Nanobody design against the ribonuclease P protein component

The starting design was a nanobody (VHH) modelled against the ribonuclease P protein component of a Patescibacteria bacterium, with all three CDR loops on a site rich in basic and hydrophobic residues. All structures and effects here are computational, judged from predicted complexes without any assay. Numbering is sequential along each chain and follows no antibody scheme.

Target sequence: MLPQENRLRQDRDFKRVHRQGRFAGFGFLSLKKVPNQLPDSRLAFLVGLKVSKKAVLRNQVKRRLREATRKHLRELKSGFDVVVFVRPEIAEKSYQDIEECLMRLFAKAQLIKSNNGEKSENY

Starting nanobody: QVQLQESGGGLVQAGGSLRLSCAASERIDESLVVGWFRQGPGKEREFAAAIIGFGGITYYADSVKGRFTISRDNDKNTVYLQMNSLKPDDTAVYYCAAQDYPGLPPVGDPSEYDYWGQGTQVTVSS

CDR1 lay over the target's L46 and L49, with salt bridges to K62. CDR2 covered the helix bearing F14, K15 and H18, while CDR3 reached H18, K32 and the stretch from L46 to K50. Each mutant was made from, and compared with, the best design so far. All replacements were in the nanobody.

The first mutant combined R to Q at position 27 in CDR1 with Y to S at position 59 in CDR2. R27 had no stable contact, and Y59 hydrogen-bonded to the target's H18. The predicted effect was negative, and the pair was dropped. The complex could not be modelled reliably. Serine is probably too short to reach H18, though either replacement could be responsible.

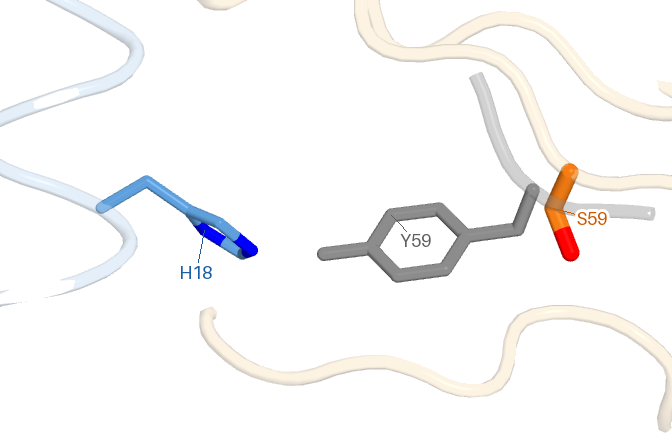
Y to S at position 59 beside the target's H18, with the old side chain gray, the new one orange and target residues blue. Here and below, any dashes link polar atoms that lie close in one sampled model; a bond that most other predictions lack is treated as absent in the text.

Next came G to H at position 55 in CDR2 and G to T at position 103 in CDR3. G55 grazed the target's D11, F14 and K15, and the backbone of G103 hydrogen-bonded to its K32. Together they were expected to hurt badly, so both glycines stayed. No dependable pose emerged. Glycine fits tight spaces and unusual backbone angles, which either loop may need.

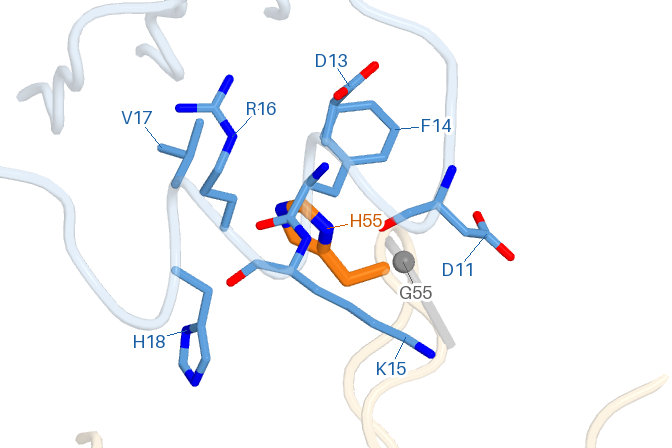
G to H at position 55, laid onto the earlier design's pose, near target residues including D11, F14 and K15.

Another mutant changed P to D at position 105 in CDR3, where proline rested against the target's H18. The predicted effect was positive, and D105 was carried forward. The aspartate hydrogen-bonded to H18, while the nanobody's E30 lost its salt bridge to K62. A short carboxylate probably suits the polar histidine ring better than proline does.

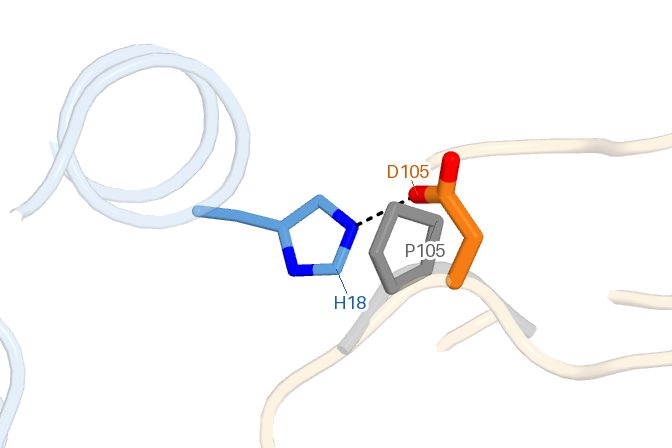
P to D at position 105, with the target's H18.

D to E at position 114 lengthened a CDR3 side chain that formed a salt bridge with the target's K50. The predicted effect was neutral, and D114 was retained. Glutamate only brushed K50, which suggests that this bridge contributed little.

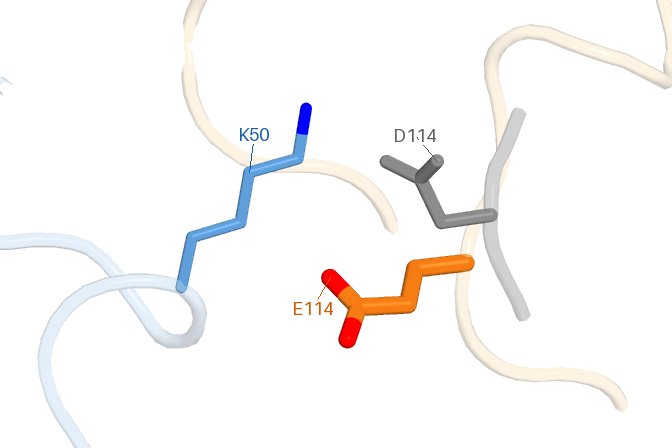
D to E at position 114, with the target's K50.

F to I at position 54 in CDR2 was paired with L to Y at position 104 in CDR3. F54 sat against the target's F14, L46 and V83, while L104 lightly touched H18 and K32. This mutant was expected to help and became the best design so far. I54 held on to F14 and L46, and Y104 made the same faint contacts as leucine. The smaller, branched isoleucine may fit the hydrophobic patch better, but this comparison could not divide the credit.

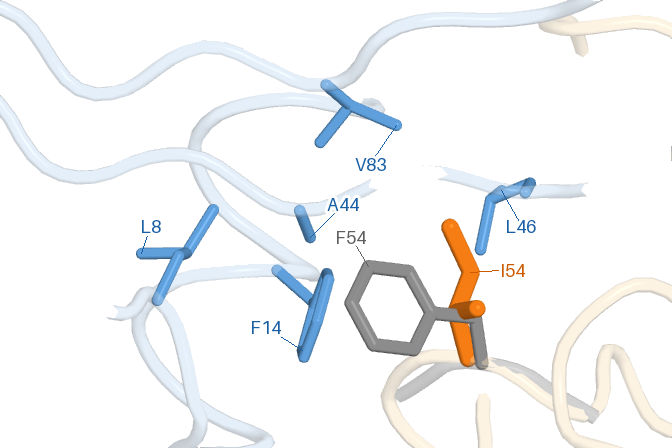
F to I at position 54, among target residues including F14, L46 and V83.

L to G at position 32 removed a CDR1 side chain that leaned on the target's L49. The predicted effect was strongly negative, and leucine stayed. The mutant could not be placed on the target with confidence. It presumably lost a snug hydrophobic contact, and glycine may also have loosened the loop.

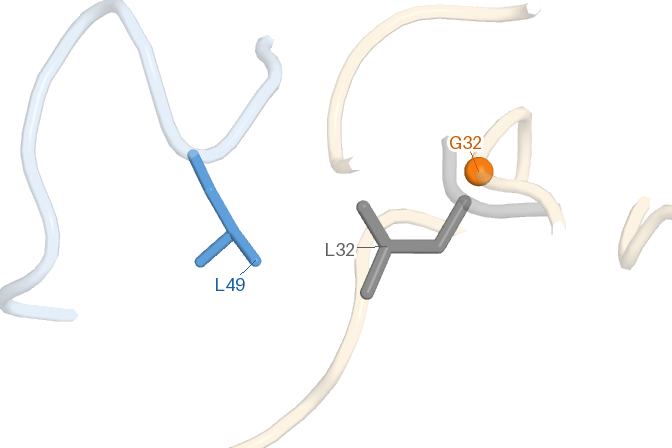
L to G at position 32, laid onto the earlier design's pose, with the target's L49.

L to F at position 32 was then combined with Y to F at position 101 in CDR3. L32 contacted the target's L49, and Y101 lay against H18 and L46 while hydrogen-bonding to H18. The pair was expected to hurt severely and was discarded. Its pose was uncertain. Phenylalanine lacks the hydroxyl of Y101 and may be too bulky at position 32, and either could explain the loss.

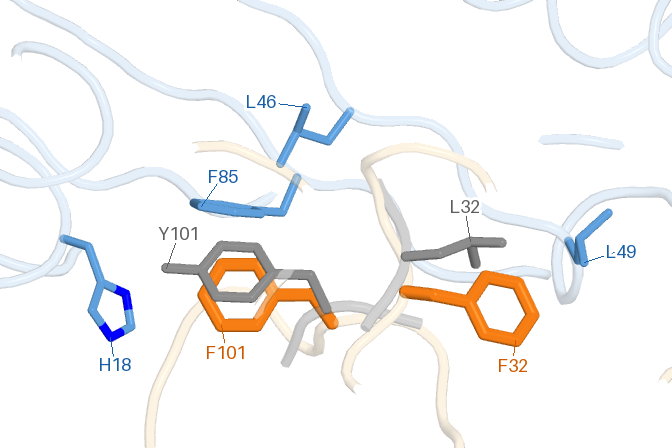
Y to F at position 101 and L to F at position 32, with the target's H18, L46, L49 and F85.

P to I at position 102 altered a CDR3 residue with no lasting target contact. In this background the predicted effect was negative, so proline remained. Isoleucine skimmed the target's F23 and F85, contacts that do not explain the decline.

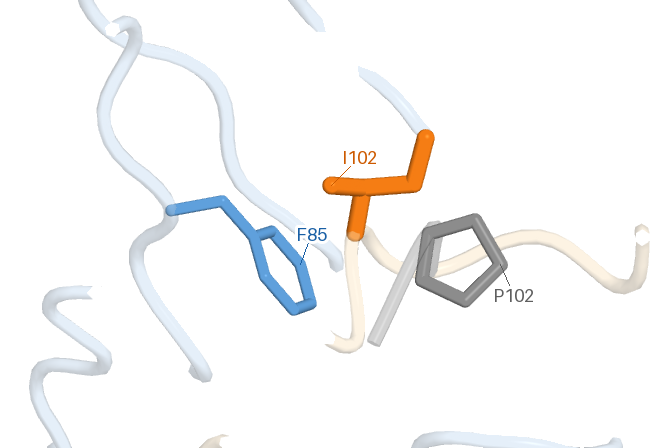
P to I at position 102, with the target's F85.

I to A at position 52 in CDR2 came with a reversion, Y to L at position 104. I52 just reached the target's H18, and Y104 was in slight contact with H18 and K32. A large negative effect was predicted, and neither replacement was kept. There was no trustworthy pose. Earlier designs had tolerated L104, so suspicion falls on the loss of bulk at position 52, although that was not tested alone.

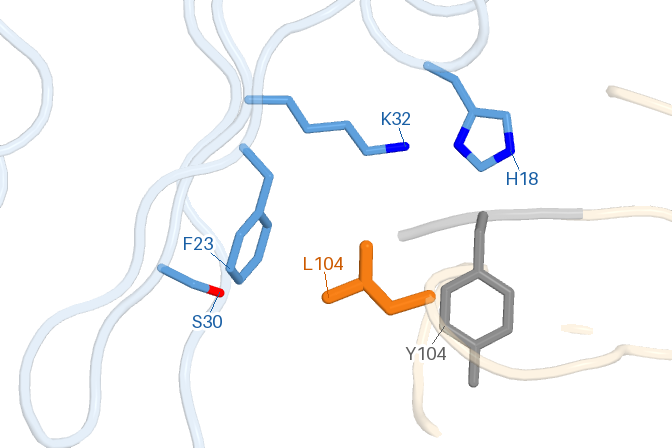
Y to L at position 104, with the target's H18, F23, S30 and K32.

D to E at position 105 extended the side chain that hydrogen-bonded to the target's H18. It was expected to hurt, and aspartate stayed. Glutamate found no stable partner. Since the charge was unchanged, the bond probably depends on side-chain length.

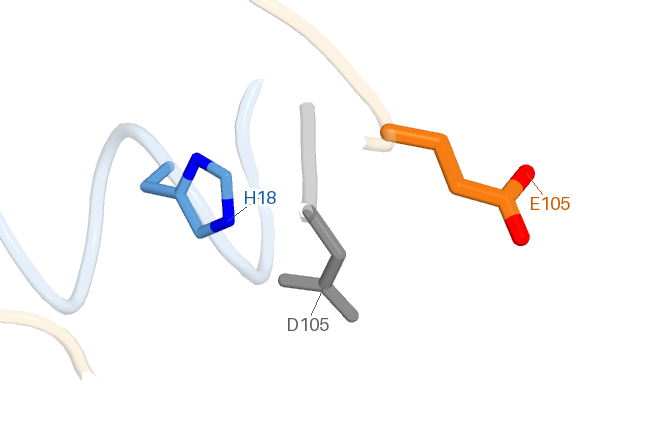
D to E at position 105, with the target's H18.

G to W at position 53 put a large ring on a CDR2 residue that had no persistent target contact. The predicted effect was positive, and W53 joined the best design so far. Tryptophan made no steady contact either, and the nanobody's D100 stopped packing against K50. The contacts do not account for the gain, which might come from a change in loop shape.

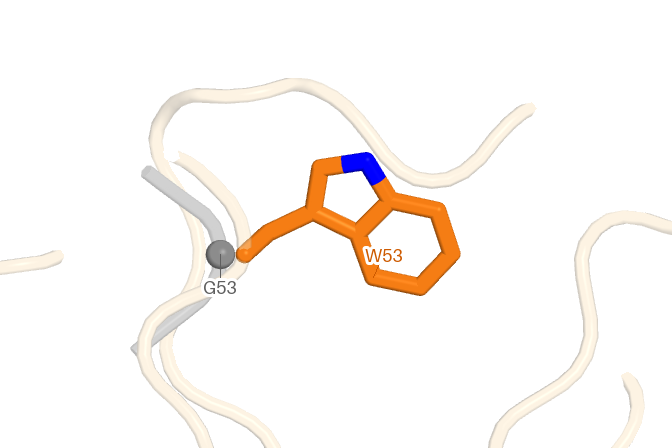
G to W at position 53, with no target residue close enough to be drawn.

With W53 present, P to I at position 102 was tried again, the proline now grazing the target's F85. This time it was expected to help, and I102 was adopted. Isoleucine still only skimmed F23 and F85, but the nanobody's I52 settled against H18 and its Y104 against F23, while its E26 lost a salt bridge to R58. Removing proline may have let the loops readjust. W53 was the only sequence difference from the earlier attempt, so the effect apparently depended on it.

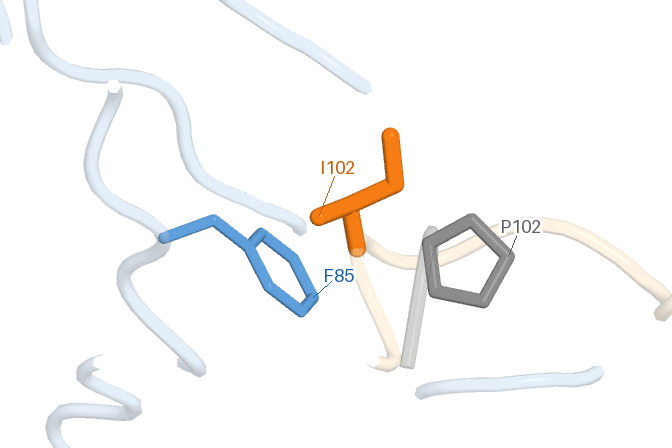
P to I at position 102 in the design carrying W53, with the target's F85.

I to G at position 102 removed the side chain lying loosely by the target's F23 and F85. Essentially no change was predicted, and I102 stayed. Glycine made the same light contacts, implying that the isoleucine side chain added little.

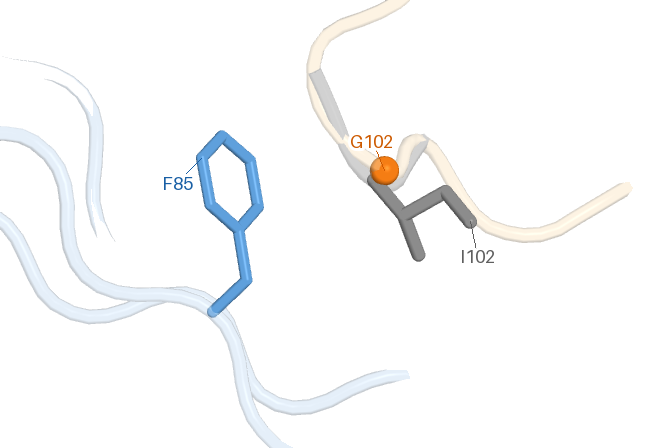
I to G at position 102, with the target's F85.

I to F at position 54 restored the original residue where isoleucine met the target's F14 and L46. The predicted effect was negative, so I54 was retained. Phenylalanine contacted both residues too, but the nanobody's D29 lost a salt bridge to R58. The larger ring may shift the whole binder. This single reversion supports a contribution from I54 to the earlier paired gain.

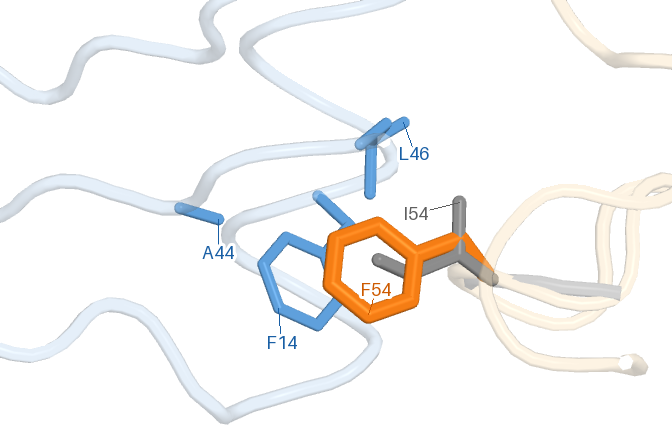
I to F at position 54, with the target's F14, A44 and L46.

I to A at position 102 shortened the residue bordering the target's F23 and F85. It was expected neither to help nor to hurt, and was not adopted. Alanine touched both lightly. With isoleucine, alanine and glycine about equal, the gain here probably came from losing proline.

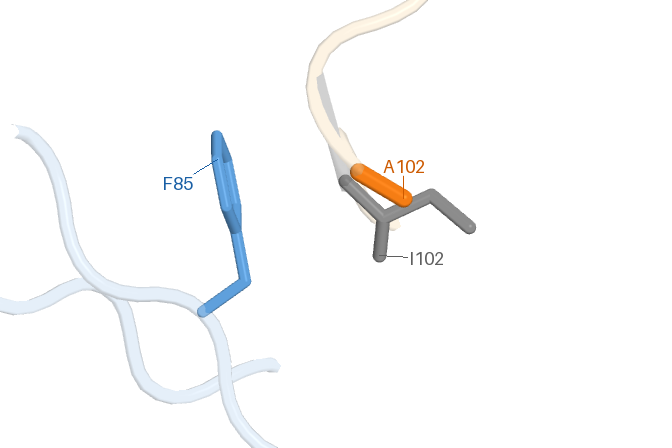
I to A at position 102, with the target's F85.

G to R at position 56 and I to P at position 57 changed neighbours in CDR2. G56 grazed the target's K15, and I57 lay against K15 and H18. The mutant was expected to hurt and was set aside. R56 contacted D11 and formed a salt bridge with it, while P57 kept H18 but lost K15. That loss, or strain in the loop from either replacement, may have outweighed the new bridge.

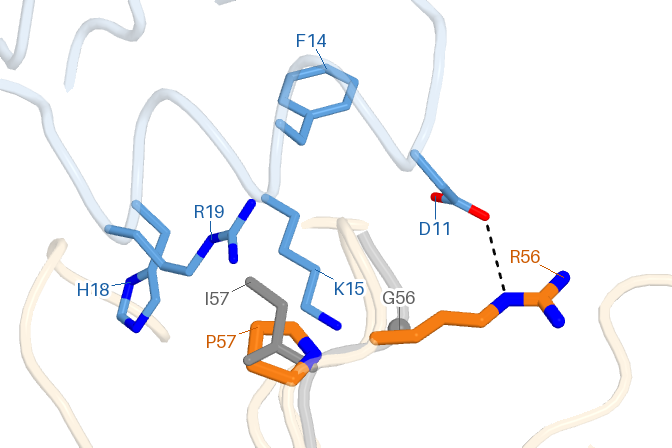
G to R at position 56 and I to P at position 57, with target residues including D11, K15 and H18.

The best design overall carried W53, I54, I102, Y104 and D105. Its interface was modelled with confidence, and it was predicted to be far better than the start.

Final nanobody: QVQLQESGGGLVQAGGSLRLSCAASERIDESLVVGWFRQGPGKEREFAAAIIWIGGITYYADSVKGRFTISRDNDKNTVYLQMNSLKPDDTAVYYCAAQDYIGYDPVGDPSEYDYWGQGTQVTVSS

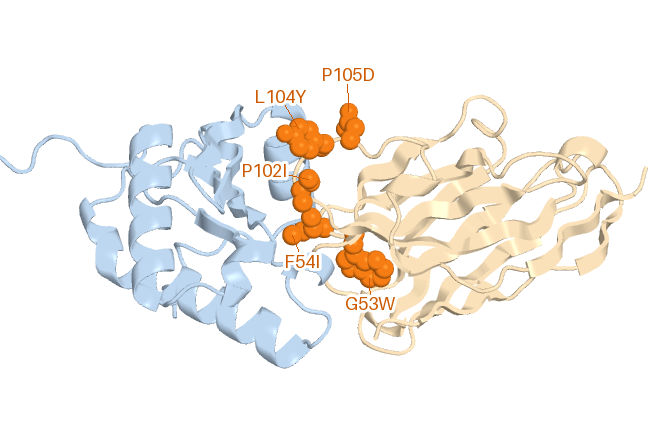
The whole final complex, with the target pale blue, the nanobody pale orange and side chains that differ from the start as orange spheres.

The predictions favor a binder that surrounds the target's H18 with hydrogen-bonding partners (Y59, Y101 and the short D105) and aliphatic side chains (I52 and I57). They also favor medium-sized hydrophobic residues, with I54 against the target's F14 and L46, and L32 against its L49. In the final model, the nanobody's S31 and D100 bonded to the target backbone at V47, L49 and K50, its Y104 met F23, and salt bridges joined its D29 to R58 and K62 and its R72 to D11. Of these, only position 104 was varied, and never alone.

Away from the main contacts, the predictions favor tryptophan at position 53 and, alongside it, isoleucine, alanine or glycine over proline at 102. Either acidic residue served at 114. The clearest things to avoid are glycine at 32, phenylalanine at 54 and glutamate at 105. Replacing G55, G56, G103, I52, I57, Y59 or Y101 also looks risky, though that evidence comes only from double mutants.